The target was a VOC family protein from Paracoccaceae: MGIGAPPAPWAMLMAEMMVTDYPVSLGFWTDVLGFAIAFERPAQRLACLVHPDGAQVMIYQRDGDWETGPMEAPFGRGMVVQVYVTDVDAVAARVVAAGLPFYVEPREKWRDWGDRMGGQREFLVQDPDGYLVMVVERIGERPLEG

The starting binder was an antibody Fv: VH: EVQLQESGPSLVKPSQTLSLTCSVTGDSNTYRASSWIRKFPGNKLEYMGYIFLFETTKYHPSLKSRISITRDTSKNQYYLQLNSVTTEDTATYYCARPNLLYWGQGTSVTVSS VL: DIVLTQSPATLSVTPGDSVSLSCRASQSVLNLLHWYQQKSHESPRLLIKYASESESGIPSRFSGSGSGTDFTLSINSVETEDFGMYFCQQLFSFPYTFGGGTKLEIK

Here is the predicted structure of the unmutated complex.
Amino acid sequence: MGIGAPPAPWAMLMAEMMVTDYPVSLGFWTDVLGFAIAFERPAQRLACLVHPDGAQVMIYQRDGDWETGPMEAPFGRGMVVQVYVTDVDAVAARVVAAGLPFYVEPREKWRDWGDRMGGQREFLVQDPDGYLVMVVERIGERPLEG
Amino acid sequence: EVQLQESGPSLVKPSQTLSLTCSVTGDSNTYRASSWIRKFPGNKLEYMGYIFLFETTKYHPSLKSRISITRDTSKNQYYLQLNSVTTEDTATYYCARPNLLYWGQGTSVTVSS
Amino acid sequence: DIVLTQSPATLSVTPGDSVSLSCRASQSVLNLLHWYQQKSHESPRLLIKYASESESGIPSRFSGSGSGTDFTLSINSVETEDFGMYFCQQLFSFPYTFGGGTKLEIK
């Protein structure tokens, strides 16, 4: 039996991530990253998660389905899930409070967007199965560096 | 309630390997960094390194060639190994969880001929 | 490595005085800074976490403030049990360095 309702609107792209310990993963995405449960199917251990700043993802407990090959941690090798937030420093503090190290420590990056530089404050952290998450706050734009 | 306790030798000779054990009670969750810290004579503290998910480690750059942190989750223990010690490694060694800030009692280690 | 500079190195006071201890970081560490007390022959005791949050069981006379690069530990009305070493530690960037400490001693 499902609890809650789908987001309105649905994201047009949704990462659905297989997890090995649903309660622990749910805690990471909600308590640490700040997502809320939009709906869940508790019997299937599946949740649709929405961030107040707009991001949406789903997690589900590994059950033998959708395994595209041998599944060994870290999961999600070669992928980065980027989550844009309005206050990256608040999320970083919750990562530290949860006893988690950063995969890449908080940093400011300015990148060439063709006609100007775009600024981000960002860090990377792993979820309990090793999925790599980049948490990003956009911090403005500048003219191209000379 | 999480408790940490260090154990190991109190005296090690120069050039030998220092081996310490941290025994953890009240928490077996490996989704937390498990760390070693030491305090030198003169009250200087150094964060030595940690072990985390999938046995990944991060070590202080000055120790990287000599340090190893490992664990045995079945015993709820993690370990420090410091090779080729000198008298400069004389310190009190603590195990700790850096982001939850629980510290063990500390174990004093002297490196002396 | 992020350097944490604590000042003063030694602070001599009379019980009942109010004092401030400084920790300055060589670059921003956000609010990811802790304050510890260490008395002779004891393990470090966490006082203030994340710059300003008191740890459970810490007397209300201890408080922390600051963010970025400049941090202060304040002790209102020092008691005789407060004498000892005080350290700051940053948790922003590995290695998670400590300050050199401030010794609080009786005048």

The site ran from a helix bearing Ala93 and Val96 into a loop spanning Gly99 to Pro106, beside a patch formed by Phe28 and Gln126 to Gly130. Binder residues carry H: (heavy) or L: (light) and are numbered sequentially along each chain, while target residues have no prefix. All structures and binding outcomes here were computed by a model, not measured.

The first mutant combined H:Tyr31→Phe, L:Leu91→Trp and L:Phe92→Leu. H:Tyr31 had nestled among Phe28, Leu100 and Gln126 to Pro128, hydrogen-bonding to the Gln126 backbone, while L:Leu91 had touched Val96 and L:Phe92 Pro106. Together the edits were predicted to weaken binding greatly. No reliable pose emerged, but phenylalanine lacks tyrosine's hydrogen-bonding hydroxyl, and tryptophan may have crowded Val96.

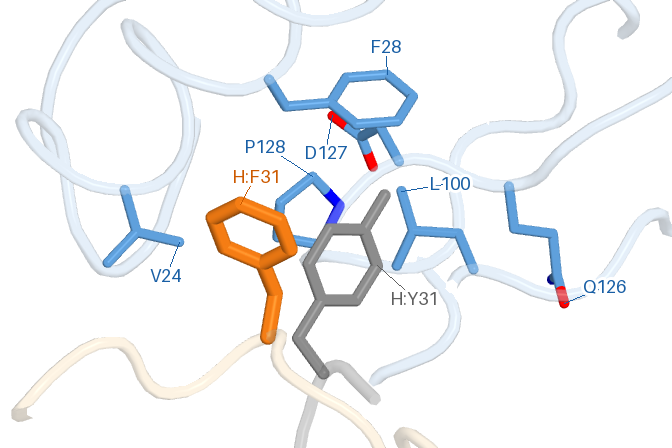
H:Tyr31→Phe, with the old side chain gray, the new one orange, and target residues including Phe28, Leu100 and Gln126 blue. Only one of the repeated predictions is pictured each time, with dashes for its possible hydrogen bonds; a bond that most other predictions lack is treated as absent in the text.

Next, H:Thr56→Asn changed a residue with no steady target contact, and H:Lys58→Arg changed one salt-bridged to Glu105. Expected affinity was about the same, so the starting design remained the running best. H:Asn56 found no lasting partner and H:Arg58 kept the bridge, suggesting that either positive side chain could serve.

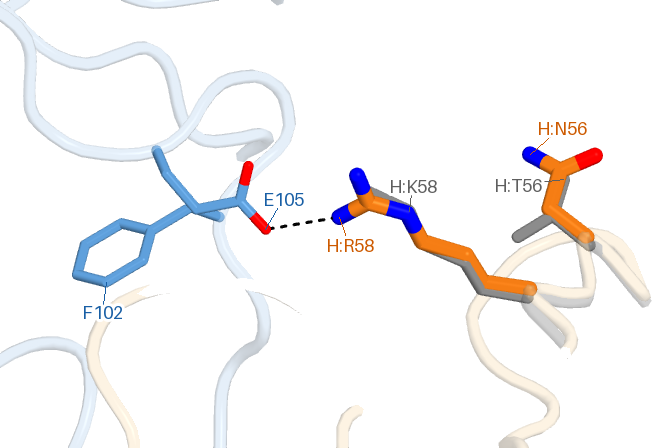
H:Lys58→Arg and H:Thr56→Asn, with Phe102 and Glu105.

H:Arg32→Lys replaced an arginine that hydrogen-bonded to the Ala98 backbone. By the model, this mutant was about as likely to bind as the running best, and it was not kept. The shorter lysine only grazed Ala98 and Gly99, so the original bond probably contributed little.

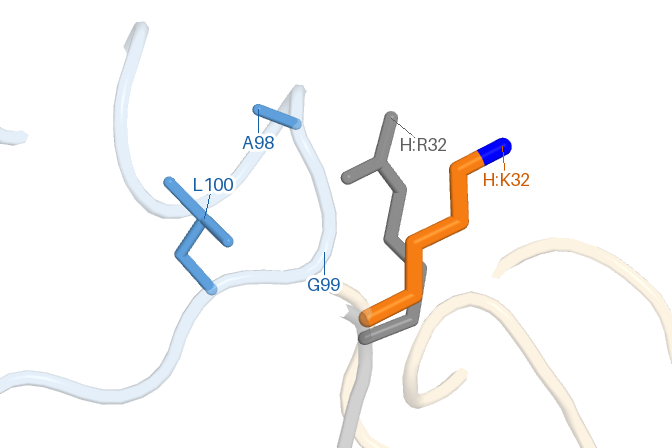
H:Arg32→Lys beside Ala98, Gly99 and Leu100.

H:Arg32→Lys was then paired with L:Phe92→Leu, altering the residues that met Ala98 and Pro106. The pair was superior by the score and became the running best. This time H:Lys32 made the backbone bond to Ala98, and L:Leu92 still lay against Pro106. Since the lysine alone had changed little, the leucine probably made the difference, alone or in concert with it, perhaps by fitting the proline ring with less bulk.

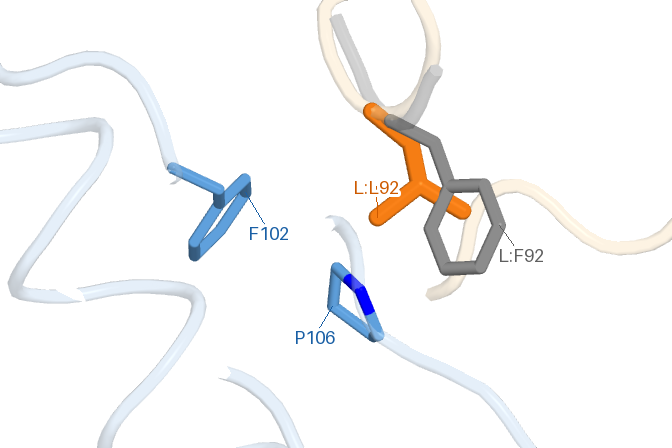
L:Phe92→Leu near Phe102 and Pro106.

The following mutant carried H:Tyr50→Gln and L:Leu30→Met. The tyrosine had rested on Pro101 and the leucine on Asp89. These edits were expected to reduce affinity sharply, and the binder could not be placed with confidence. Aromatic rings stack well on proline, so losing one was a plausible cause, though the methionine could also have been responsible.

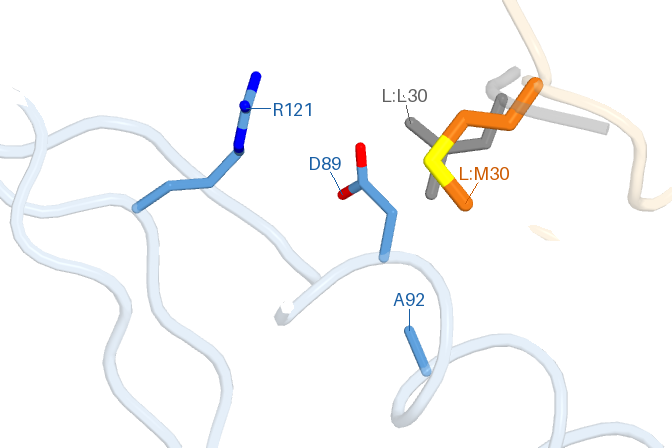
L:Leu30→Met with Asp89, Ala92 and Arg121.

L:Phe94→Ser removed the ring from a residue whose backbone hydrogen-bonded to Glu105. Predicted binding was essentially unchanged, and the running best kept its phenylalanine. Serine made the same bond, as one would expect of a contact that uses the main chain.

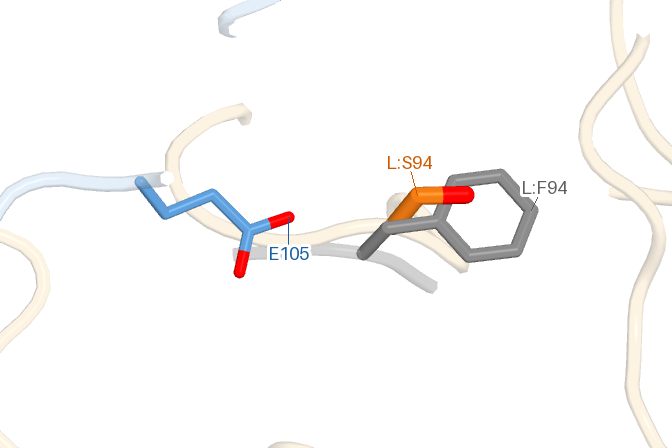
L:Phe94→Ser next to Glu105.

H:Phe52→Ile came together with H:Lys58→Arg. In the running best, the phenylalanine covered Leu100 and Pro101, while the lysine now only brushed Glu105. The mutant was far inferior by the score and gave no trustworthy pose. Arginine had been tolerated earlier, so suspicion fell on isoleucine, whose branched side chain cannot offer a ring's flat face.

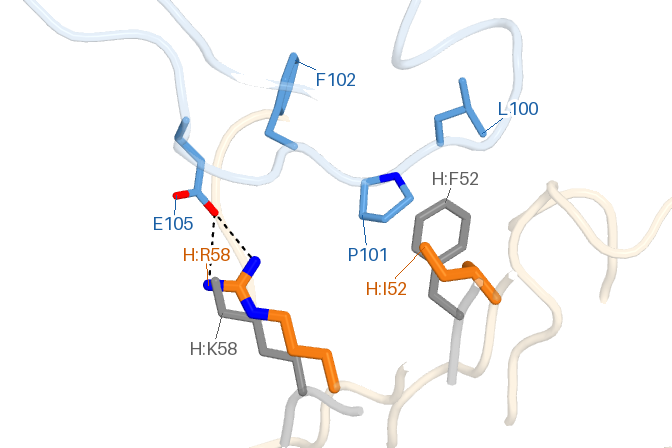
H:Phe52→Ile and H:Lys58→Arg, with Leu100, Pro101, Phe102 and Glu105.

Another mutant joined H:Lys58→Arg to H:Pro98→Ser and L:Ser93→Arg. The lysine had lightly touched Glu105, the proline had skimmed Gly99, and the serine had hydrogen-bonded to Glu105. The combination was predicted to strengthen binding, and all three edits entered the running best. Both arginines formed salt bridges with Glu105, and L:Arg93 also lay along that glutamate and bonded to the Pro106 backbone. H:Ser98 remained marginal. Surrounding the acid with positive charge was the likely benefit, although no edit was tested alone.

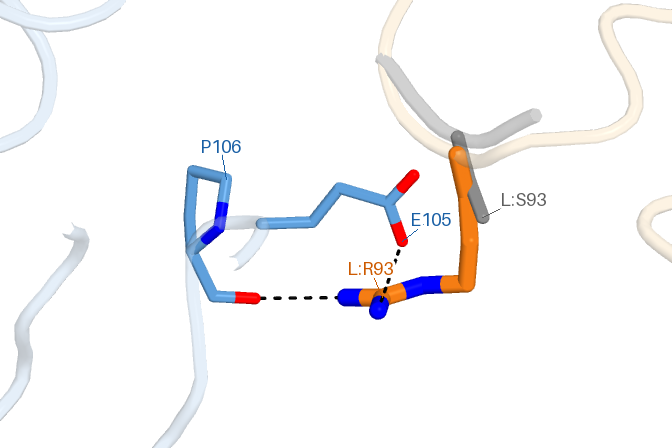
L:Ser93→Arg beside Glu105 and Pro106.

H:Phe52→Leu and L:Leu30→Met revisited the ring over Leu100 and Pro101 and the leucine against Asp89. By the model, the result was much less likely to bind. With no dependable pose, there were no contacts to explain why. Both aliphatic replacements of H:Phe52 had now accompanied large losses, but so had both appearances of L:Met30, leaving the cause unresolved.

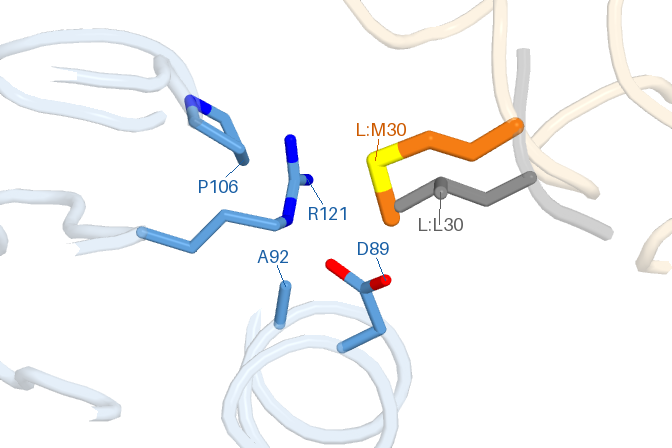
L:Leu30→Met with Asp89, Ala92, Pro106 and Arg121.

Then came H:Phe54→Asn, L:Arg93→Ser and L:Phe94→Ser. H:Phe54 had spanned Ala73, Pro74, Asp129 and Gly130, L:Arg93 had held Glu105 and Pro106, and the L:Phe94 backbone had bonded to Glu105. Expected affinity fell steeply. H:Asn54 reached only Ala73 and Pro74, L:Ser93 offered Glu105 just a hydrogen bond, and L:Ser94 preserved the backbone bond. New contacts of H:Ala33 with Pro101, H:Leu53 with Gln126 and H:Arg58 with the Tyr103 backbone did not compensate. As L:Ser94 had been harmless alone, the lost H:Phe54 ring, the lost salt bridge or both probably mattered.

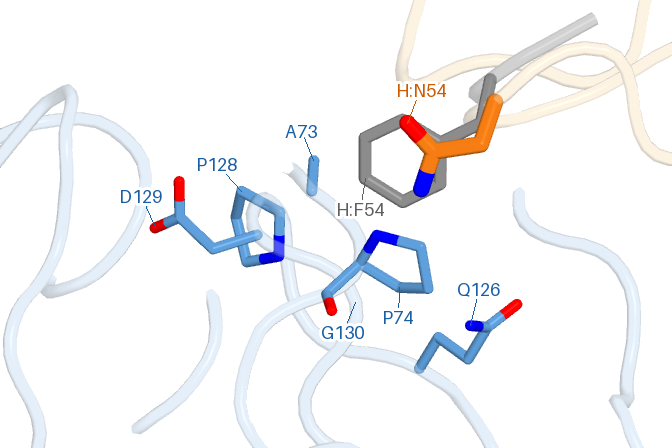
H:Phe54→Asn among Ala73, Pro74, Asp129 and Gly130.

H:Tyr50→Ile, H:Asn99→Asp and L:Arg93→Phe were tried together. The tyrosine had contacted Pro101 and the arginine Glu105 and Pro106, while the asparagine had touched Val96 and Gly99 and hydrogen-bonded to the Val96 and Leu100 backbones. The edits were predicted to weaken binding severely. The pose was uncertain, but each carried a chemical risk: isoleucine removed a ring, phenylalanine removed a charge, and aspartate, unlike asparagine, cannot donate side-chain hydrogen bonds to backbone carbonyls.

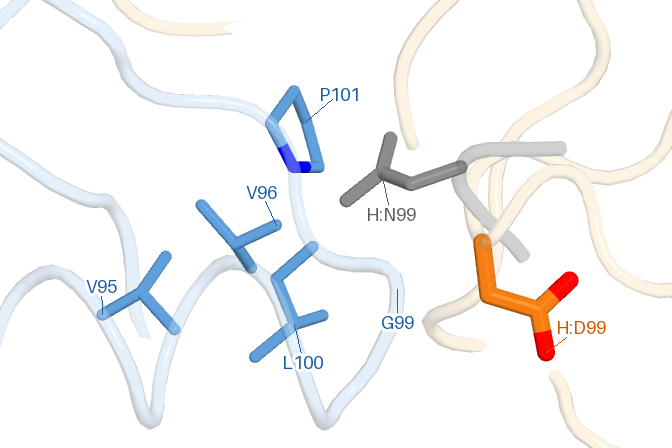
H:Asn99→Asp near Val96, Gly99 and Leu100.

The next edits were H:Phe52→Lys, H:Leu53→Phe and L:Leu32→Val. H:Phe52 had sat on Leu100 and Pro101, H:Leu53 on Pro128, and L:Leu32 on Ala93 and Val96. By the score this mutant was greatly inferior, and no convincing complex was modelled. A charge against nonpolar residues may have been costly, though the bulkier H:Phe53 or shorter L:Val32 could also have spoiled the fit.

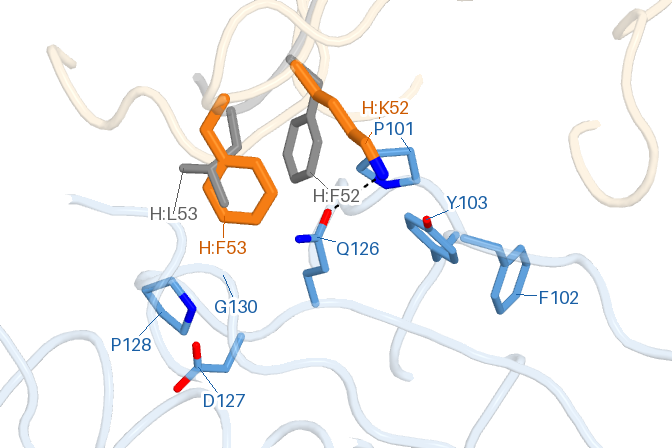
H:Leu53→Phe and H:Phe52→Lys, with Pro101, Gln126 and Pro128.

H:Tyr31→Trp enlarged the ring that lay among Phe28, Leu100 and Gln126 to Pro128. This single edit was expected to reduce affinity greatly. Tryptophan kept the Gln126 backbone bond and reached Val24, but it no longer packed against Gln126, and elsewhere L:Arg93 lost its salt bridge to Glu105. The larger ring may have shifted the whole binder, disturbing a contact made by the other chain.

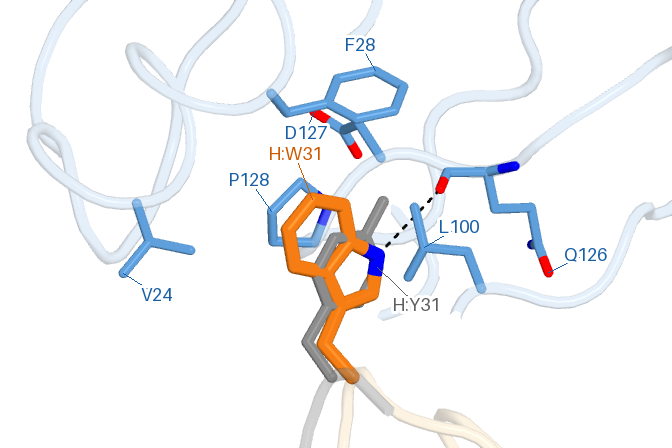
H:Tyr31→Trp amid Val24, Phe28, Leu100 and Gln126.

L:Tyr50→Leu changed a residue lying on the helix at Val96 and Ala97. The model found this mutant more likely to bind, and it became the running best. Leucine contacted Ala93 and Val96, while L:Leu32 gained Phe102, H:Ala33 gained packing against Pro101, and H:Asn99 lost its packing against Val96. A compact nonpolar side chain probably let the binder settle more snugly on the helix's small residues.

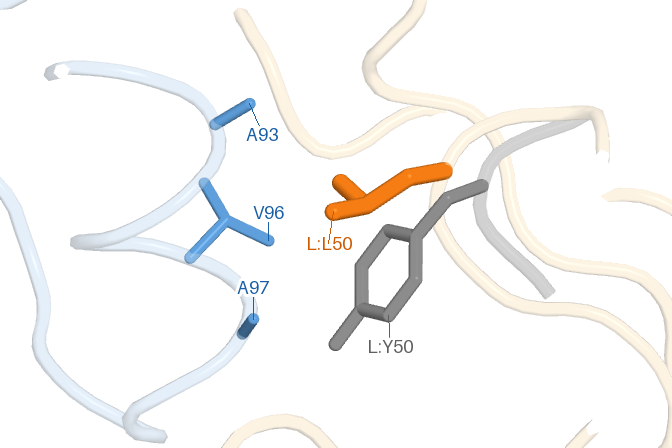
L:Tyr50→Leu against Ala93, Val96 and Ala97.

That mutant was the best overall, far superior to the start by the score: VH: EVQLQESGPSLVKPSQTLSLTCSVTGDSNTYKASSWIRKFPGNKLEYMGYIFLFETTRYHPSLKSRISITRDTSKNQYYLQLNSVTTEDTATYYCARSNLLYWGQGTSVTVSS VL: DIVLTQSPATLSVTPGDSVSLSCRASQSVLNLLHWYQQKSHESPRLLIKLASESESGIPSRFSGSGSGTDFTLSINSVETEDFGMYFCQQLLRFPYTFGGGTKLEIK

It carried H:Arg32→Lys, H:Lys58→Arg, H:Pro98→Ser, L:Tyr50→Leu, L:Phe92→Leu and L:Ser93→Arg, and its interface was predicted with confidence.

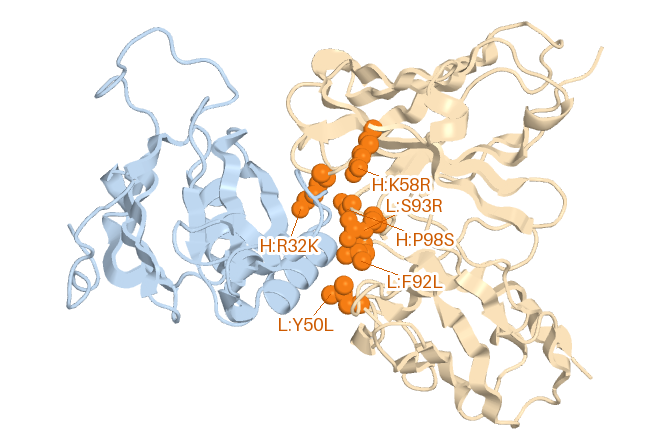
The final complex, with the target pale blue, the binder pale orange, and side chains that differ from the start as orange spheres.

On the heavy chain, the predictions favored aromatic rings: H:Tyr31 between Phe28 and Gln126, H:Tyr50 and H:Phe52 around Pro101, and H:Phe54 reaching from Pro74 to Gly130. On the light chain they favored leucines, with L:Leu50 joining L:Leu32 and L:Leu91 around Val96, and L:Leu92 against Pro106. Glu105 was best served by positive partners, H:Arg58 and L:Arg93. The target's exposed backbone from Val96 to Leu100 was held by hydrogen bonds with H:Lys32, H:Ala33 and H:Asn99, whereas the side chains of H:Thr56 and L:Phe94 seemed to matter little.

The clearest thing to avoid was tryptophan in place of H:Tyr31. The predictions also disfavored designs that stripped the other heavy-chain rings, removed the charge of L:Arg93, or introduced H:Phe31, H:Asp99, L:Met30 or L:Trp91, though those edits always came with others and their separate costs remained unknown.